Reshaping a nanobody against an ester cyclase

A glutamate projects from a helix of this Pseudomonadota ester cyclase, where a serine and an arginine of the starting nanobody both reach it. Around it lie loops that mix acidic and hydrophobic side chains. All structures and binding effects described here are computed predictions, not laboratory measurements.

Target sequence: MAGTNHDALSDFIEVVFNRGDTEAADGYFEPSLVDHAPWPDQPATVAGFKAGLAELRSSFPDLRMVLERTVVEGDLVVGHCTMSGTHLGEFMGAAPSGRTFSVEAIDIVRMRDGRIAEHWGVVDEAGIARQLGLSA

Starting nanobody: QVQLVESGGGLVQPGGSLRLSCVASGFTLSRYSMNWFRQAPGKEREFVAGVTRGSGSTYYADSVKGRFTVSRDDAKNTVYLQMNSLKPEDTGVYYCKRRDMLRVLELWGQGTQVTVSS

Structure prediction before any mutation:
């Protein structure tokens, strides 16, 4: 069970985030998903997740998440990740700069029947802004 | 100075309609996805509707789907929310928000009151 839950998170990251197959995302989530950390300004639903990811990939076509380490406790999986991308599309009002970012993220998922039922997480969003030269 | 200014709220009977406007100044609206949120007394702000930059794709909270329509007119730097078949549970302050993917450049309007009461 622990190895199966680890593999499900790893597969989700590779298929959905790294390959950009956002239509496959529906197969990784429970229909009753509770998302405590949706993409900013998106509804806390699978549809909101897909819309946010699609927008990010339009700005960073090489968007990539690397699962550095995992902790499994019962039905919870904690992933320590590195998120990176190259600013090749418009993002937050800024024209593509060609700059790259690489930041840390922590994602915690509760697994049920091989699918993600609940999600928490943080991303170093200020680090992304700083590395891309974005400011208020 | 960048700002968002909502208008068009008011008192309406159940089943009625209102059209909200959100005028952007100090920045180019077409470069941003835009959202509407609302807040009922004693409750947290909740997502209502959004419209993407570029394609103009729209998406809605389940509670308003089929009754509300969000749109944008980038030439006028304005976003609209057409609210039809209004219900008492739609009562609240409606806010326009410029989408902020990194939570570092938040821009909210001051809000416009919508009251649905018989």
């Amino acid at each position: 069970m622990a190895g199966t839950n680890h593999d499900a998170l790893s597969d989700f990251i590779e298929v959905v985030f790294n390959r950009g197959d956002t239509e496959a995302a529906d197969g990784y989530f429970e229909p009753s998903l509770v998302d405590h950390a949706p993409w900013p300004d998106q509804p806390a639903t699978v549809a909101g997740f897909k819309a946010g990811l699609a927008e990010l990939r339009s700005s960073f076509p090489d968007l990539r998440m690397v699962l550095e380490r995992t902790v499994v406790e019962g039905d919870l999986v904690v992933g320590h990740c590195t998120m990176s991308g190259t600013h090749l599309g418009e993002f937050m009002g800024a024209a593509p700069s060609g700059r790259t970012f690489s930041v840390e993220a922590i994602d915690i998922v509760r697994m049920r029947d091989g699918r993600i039922a609940e999600h928490w997480g943080v991303v170093d969003e200020a680090g992304i802004a700083r590395q891309l030269g974005l400011s208020a | 100075q960048v700002q968002l200014v909502e208008s068009g709220g008011g008192l309406v009977q159940p089943g009625g309609s209102l059209r909200l406007s959100c005028v952007a100044s100090g920045f180019t609206l077409s470069r941003y996805s835009m959202n509407w949120f609302r807040q009922a007394p004693g409750k947290e702000r909740e997502f209502v509707a959004g419209v993407t930059r570029g394609s103009g794709s729209t998406y809605y909270a389940d509670s308003v789907k089929g009754r509300f329509t969000v749109s944008r007119d980038d030439a006028k730097n304005t976003v609209y929310l057409q609210m039809n078949s209004l219900k008492p549970e739609d009562t609240g302050v409606y806010y326009c928000k410029r989408r902020d993917m990194l939570r570092v450049l938040e821009l909210w309007g001051q809000g416009t009151q919508v009251t649905v009461s018989s």

Residues are numbered sequentially along each chain, not by an antibody scheme. Substitutions are always in the nanobody, and each design is compared with the parent sequence, the best so far.

The first design combines Y59K, L102I, R103M and V104T. In CDR2, Tyr59 hydrogen-bonds to target Gln42. In CDR3, Leu102 nestles against target Phe91, Met92 and Ile128, Arg103 forms a salt bridge with target Glu125, and Val104 grazes the surface. Predicted binding is much looser. No reliable bound structure emerges, so the loss cannot be traced to one substitution.

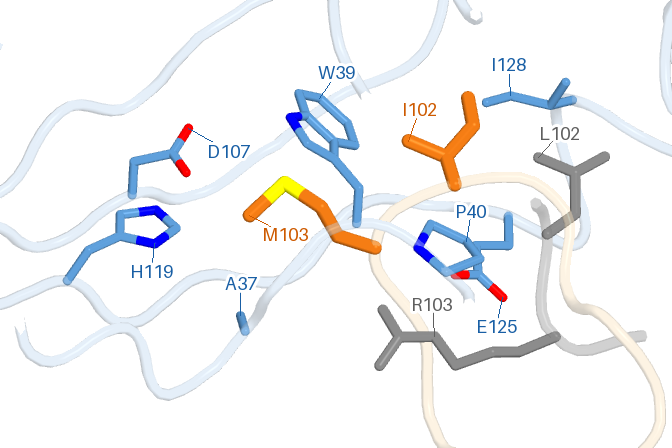
L102I and R103M near target Pro40, Glu125 and Ile128, with old side chains gray, new ones orange and target residues blue. These views use one predicted model apiece and draw its polar contacts as dashes; the discussion ignores those that don't recur across predictions.

Next come Y59W and D100E. Tyr59 lies against target Gln42 and Pro43, while Asp100 bonds through its backbone to target Asp41. The pair seems to hurt modelled binding. Both substitutions add size while keeping similar chemistry, but their contacts are too uncertain to explain the result.

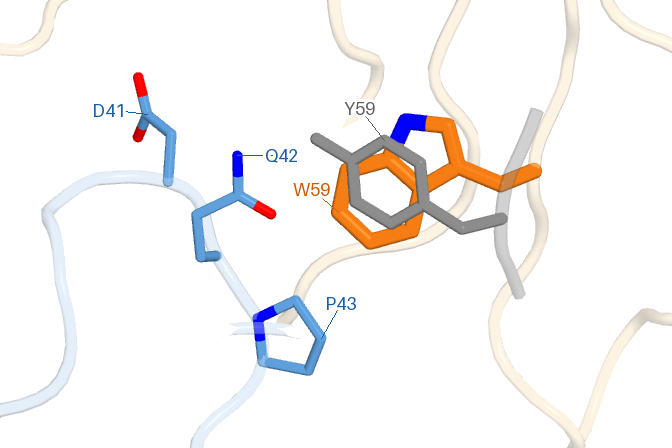
Y59W beside target Asp41, Gln42 and Pro43.

R31S, Y59W, R99K and L102Q span all three CDRs. Arg31 touches target Glu90, Tyr59 target Pro43 and Leu102 target Phe91, while Arg99 pairs with the helical glutamate, Glu55. Computed affinity is greatly diminished, with no dependable pose. A polar glutamine may suit Leu102's hydrophobic surroundings poorly, though it is not tested alone.

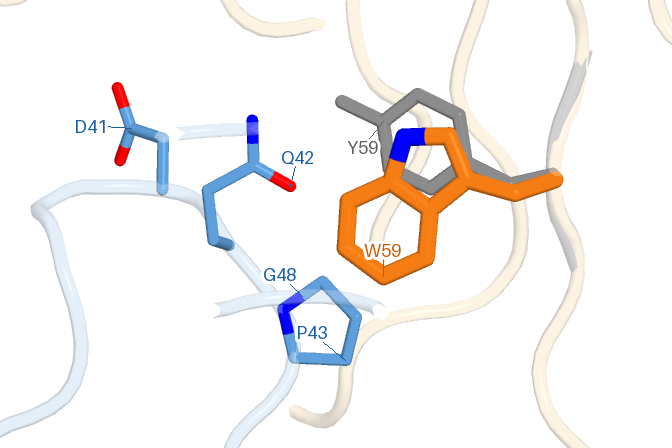
Y59W with target Asp41, Gln42, Pro43 and Gly48.

Another design carries R53S, R99H, D100E and L102I. Arg53 hydrogen-bonds to target Ser58 and the Glu90 backbone; the other positions meet target Glu55, Asp41 and the Phe91 patch, respectively. Binding is predicted to be looser. The new contacts are unresolved, although isoleucine, which branches nearer the backbone, might fit differently from leucine.

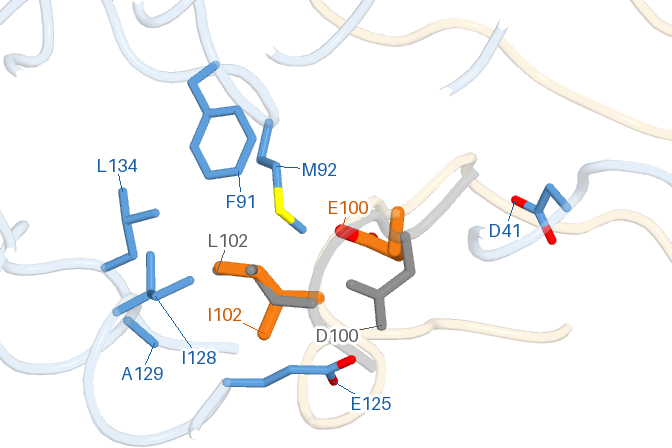
L102I and D100E among target Asp41, Phe91, Met92 and Ile128.

R99P and M101Y both fall in CDR3. Arg99 supplies the salt bridge to target Glu55, and Met101 rests on target Leu56 and Phe91. The pair seems to help predicted binding greatly, and this design becomes the parent sequence.

Pro99 sits against target Asp41 and Gln42. Tyr101 keeps methionine's partners, reaches target Trp39 and Gly52, and hydrogen-bonds to Gln42 and Glu55. The backbone of nanobody Ser33 also gains a bond to Glu55, while Arg53 loses its bond to target Ser58. Tyrosine plausibly suits this mixed surface by offering both a ring and a hydroxyl, and proline may stiffen the loop, but their contributions cannot be separated.

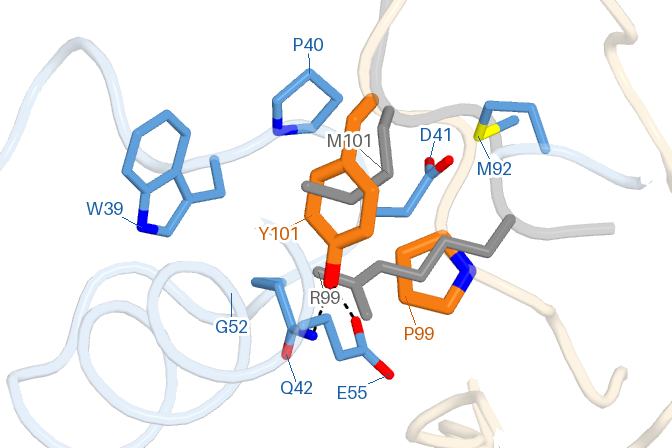
M101Y and R99P with target Trp39, Asp41, Gln42 and Glu55.

On this new parent come T52I and D100E. Thr52 brushes target Ala51, and Asp100 touches target Met92 while keeping its backbone bond to Asp41. Expected affinity drops steeply. The complex is too poorly defined to show why.

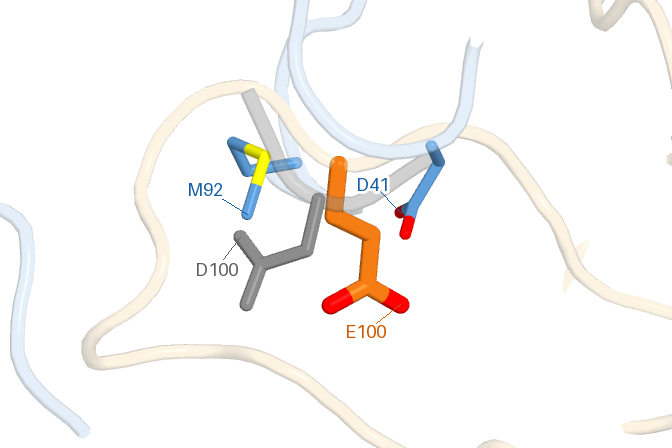
D100E near target Asp41 and Met92.

R53I and D100M replace charges with hydrophobic groups. Arg53 now leans on target Glu55, and Asp100 lies by target Asp41 and Met92. The prediction is for far looser binding, without a settled pose. Nonpolar side chains may be poor neighbors for these target carboxylates.

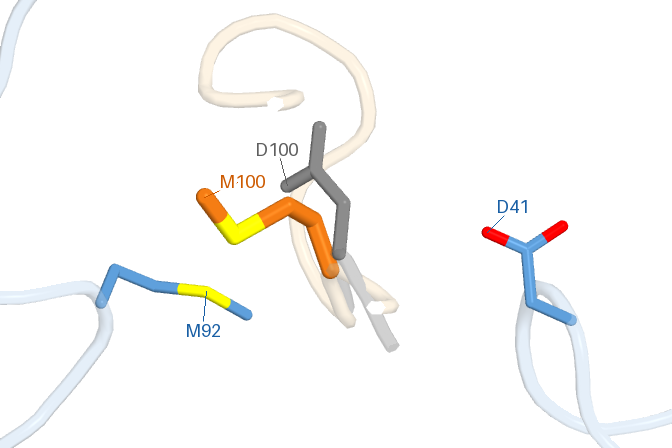
D100M near target Asp41 and Met92.

F27Y, T52E, Y59L and R98Q follow. Phe27 and Thr52 only skim the target, Tyr59 bonds to target Gln42, and Arg98 lies on target Met92. The set seems to hurt modelled binding badly. No new contacts can be trusted, but adding an acid and removing a base could be costly against an acidic site.

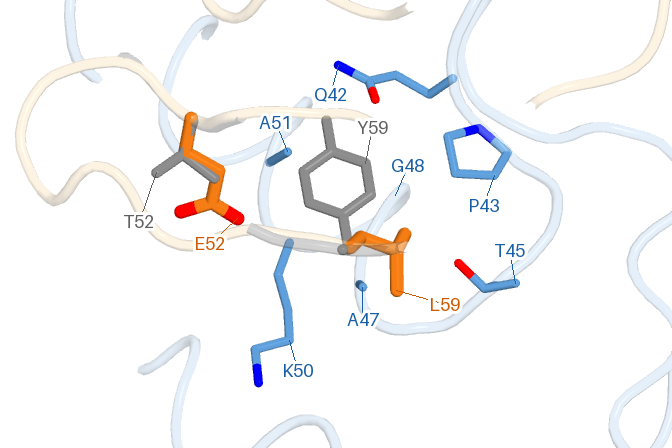
Y59L and T52E near target Gln42, Pro43, Ala47 and Ala51.

R53S and Y59W are paired in CDR2. Arg53 touches target Glu55, while Tyr59 bonds to target Gln42 and covers Pro43, Ala47 and Ala51. Predicted affinity improves, and both substitutions are carried forward.

Ser53 hydrogen-bonds to target Glu55, and Trp59 lays its broad ring against Gln42 and Pro43. Nanobody Arg31 gains bonds to target Ser58, Ser59 and the Glu90 backbone, although nanobody Tyr32 and Asn35 lose hydrogen bonds. The small serine may leave room for Arg31 to settle. Both substitutions appeared in earlier losing designs, a reminder that a group's result does not describe each member.

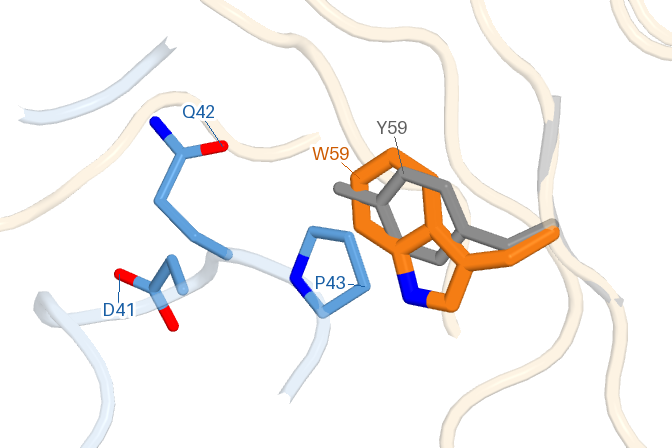
Y59W alongside target Asp41, Gln42 and Pro43.

R31S and D100Q come with two reversions, W59Y and P99R. Arg31 now forms a salt bridge with target Glu90, Trp59 covers target Pro43, and Pro99 and Asp100 meet target Asp41. Binding is expected to be much looser. No clear pose results, though arginine at 99 might crowd Tyr101 around target Glu55.

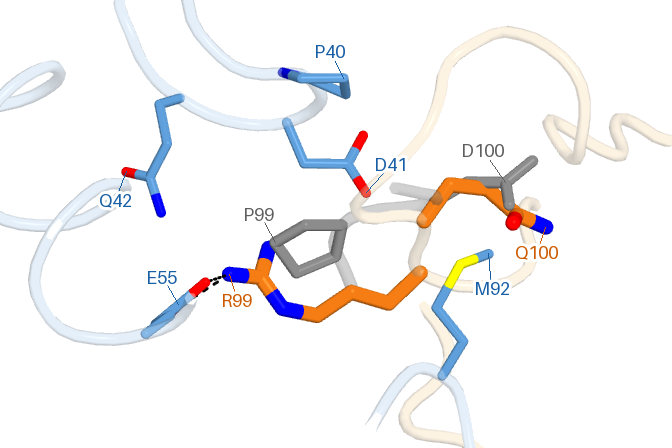
P99R and D100Q with target Asp41, Gln42, Glu55 and Met92.

R31G and L102Y alter separate patches. Arg31 engages target Ser58, Ser59 and Glu90, and Leu102 fits among target Phe91, Glu125, Ile128 and Ala129. Computed binding seems to suffer heavily, and the placement is uncertain. Glycine cannot make arginine's side-chain bonds, and tyrosine may be too bulky for the leucine's niche.

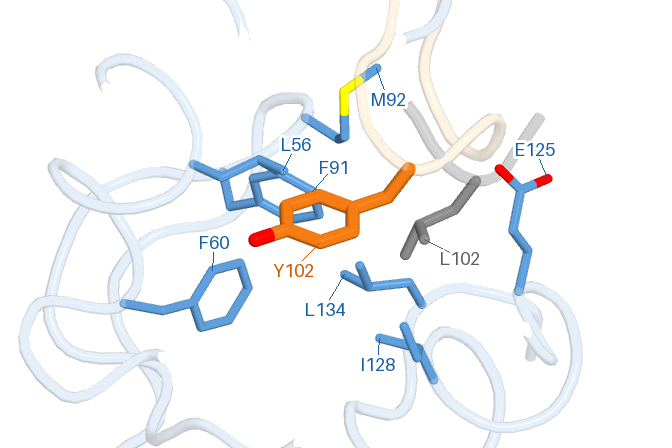
L102Y among target Phe91, Met92, Glu125 and Ile128.

Consider S53W, W59Y, P99M and Y101M. Ser53 and Tyr101 both bond to target Glu55, while Trp59 and Pro99 rest on the target loop from Asp41 to Pro43. Predicted affinity is sharply diminished. The new interface is undefined, but removing the hydroxyls that serve Glu55 is a plausible cause.

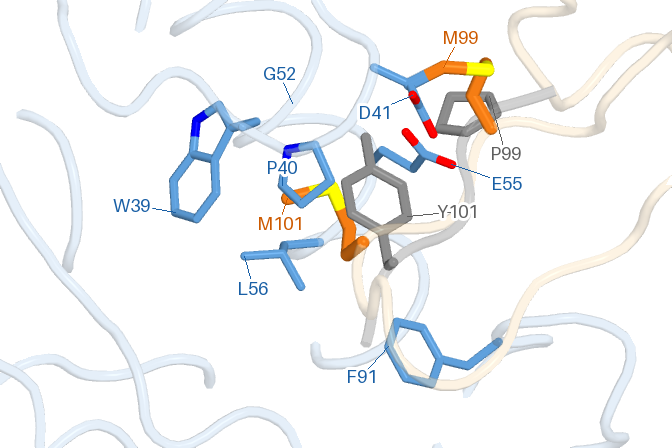
Y101M and P99M near target Asp41, Glu55, Leu56 and Phe91.

R31Y, R98S, P99Y and L105I arrive together. Arg31 pairs with target Glu90, Arg98 makes only glancing contact, Pro99 touches target Asp41, and Leu105 touches target Met92. Modelled binding is far looser, with no credible pose. Losing both arginines may weaken attraction to the acidic surface.

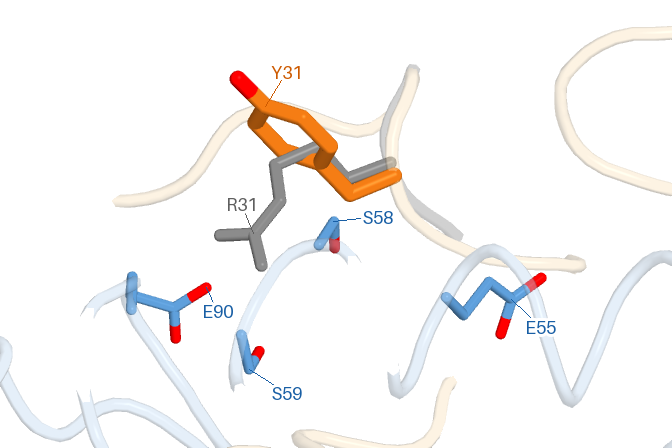
R31Y with target Glu55, Ser58, Ser59 and Glu90.

S33N and K97H exchange one polar residue for another at each position. Ser33 bonds to target Gln42 and Glu55, and Lys97 forms a salt bridge with target Asp41. The pair seems very damaging to predicted binding. The geometry is unresolved, but asparagine may crowd the serine's space, and mostly neutral histidine would be a weak partner for aspartate.

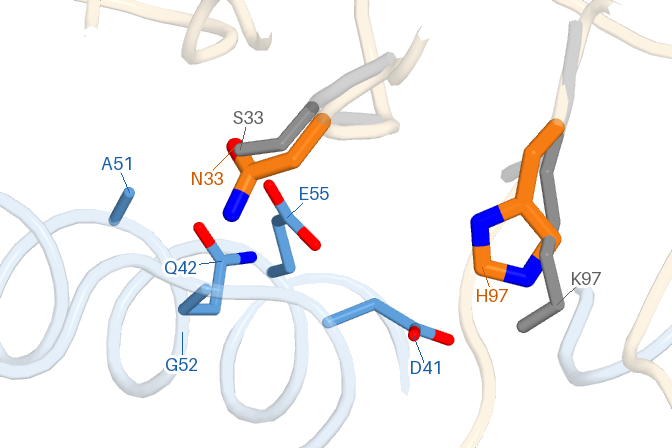
S33N and K97H near target Asp41, Gln42 and Glu55.

With S57M and K97R, the residues replaced are Ser57, which grazes target Ala47, and Lys97, the partner of target Asp41. Computed affinity falls a long way, and no firm contacts emerge. Arginine keeps the charge, so either its shape or the larger methionine may be responsible.

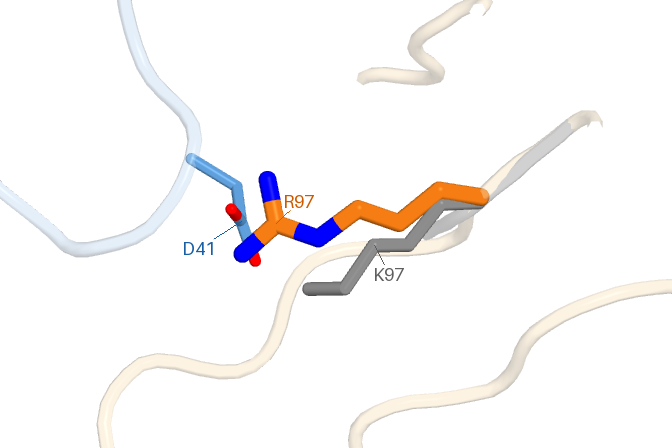
K97R beside target Asp41.

Now take T52I, S57G, D100E and R103S. Thr52 touches target Pro43 and Ala51, and Asp100 has its backbone bond to target Asp41. Ser57 and Arg103 only brush target Ala47 and Glu125, respectively. Binding is predicted to be tighter, making this the parent sequence.

Ile52 rests on target Pro43, Gly57 makes no lasting contact, and Glu100 preserves the backbone bond. Ser103 bonds to target Glu125 through both side chain and backbone. Nanobody Thr28 gains bonds to target Glu90, while Arg31 loses its bond to Ser59. A short hydroxyl side chain may serve Glu125 better than a loosely placed arginine. T52I and D100E fared badly as a pair on an earlier parent, so their effect appears to depend on the surrounding sequence.

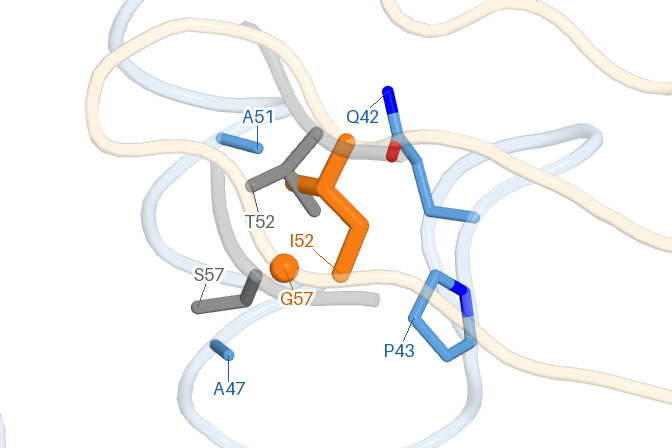
T52I and S57G near target Gln42, Pro43, Ala47 and Ala51.

F27Y, S33G, I52N and Y101V are applied to that parent. Phe27 is peripheral, Ile52 touches target Pro43, and Ser33 and Tyr101 each bond to target Gln42 and Glu55. The set seems to hurt expected binding severely. The pose is indeterminate, but glycine and valine lack the hydroxyls for those bonds, and valine probably leaves a gap.

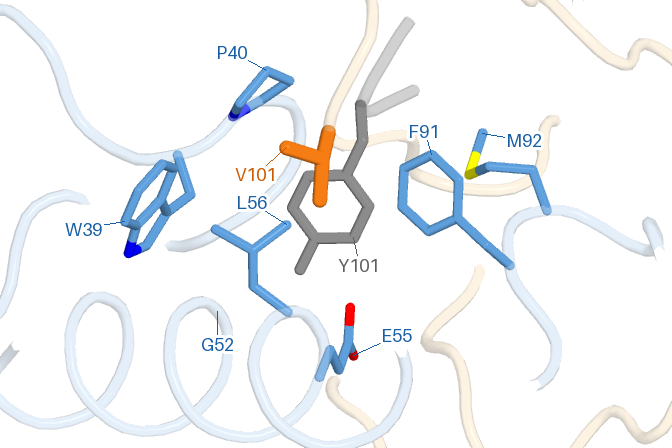
Y101V among target Trp39, Glu55, Leu56 and Phe91.

S33N, N35S, P99A and L102F make up another design. Ser33 bonds to target Gln42 and Glu55, and Asn35 to the target's Asp41 backbone. Pro99 now makes only light contact, and Leu102 sits by target Phe91 and Ile128. Predicted affinity is much diminished, with no trustworthy structure. Altered hydrogen-bond reach, a looser loop or an oversized ring could each contribute.

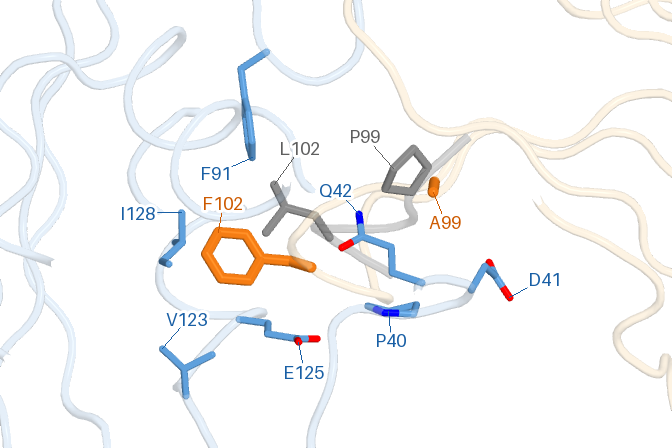
L102F and P99A with target Asp41, Phe91, Glu125 and Ile128.

The best design carries T52I, R53S, S57G, Y59W, R99P, D100E, M101Y and R103S. It is predicted to bind far better than the starting nanobody, and its interface is modelled with confidence.

Final sequence: QVQLVESGGGLVQPGGSLRLSCVASGFTLSRYSMNWFRQAPGKEREFVAGVISGSGGTWYADSVKGRFTVSRDDAKNTVYLQMNSLKPEDTGVYYCKRPEYLSVLELWGQGTQVTVSS

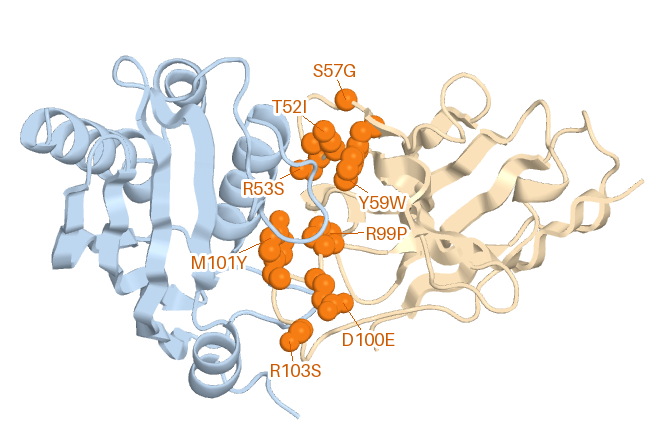
The whole final complex, with the target pale blue, the nanobody pale orange and side chains that differ from the start as orange spheres.

The predictions favor a binder that surrounds target Glu55 with hydroxyl groups, from small serines at 33 and 53 and a tyrosine at 101. That tyrosine, introduced with Pro99, also covers target Leu56, Phe91 and Met92. The target loop from Asp41 to Pro43 is best served by lysine at 97, hydrogen bonds from Asn35 and the backbone at 100, and nonpolar surface from Ile52 and Trp59. Leucine at 102 suits the patch around target Phe91 and Ile128, while Thr28, Arg31 and Ser103 offer hydrogen bonds to target Glu90, Ser58 and Glu125, respectively.

The predictions disfavor every design that replaces nanobody Arg31, Ser33, Lys97, Tyr101 or Leu102, even conservatively, although none of those substitutions is tested alone. They suggest avoiding the loss of hydrogen-bond donors around target Glu55 and added bulk or polarity at binder position 102. At this site, they favor well-placed neutral donors and close packing over keeping every salt bridge.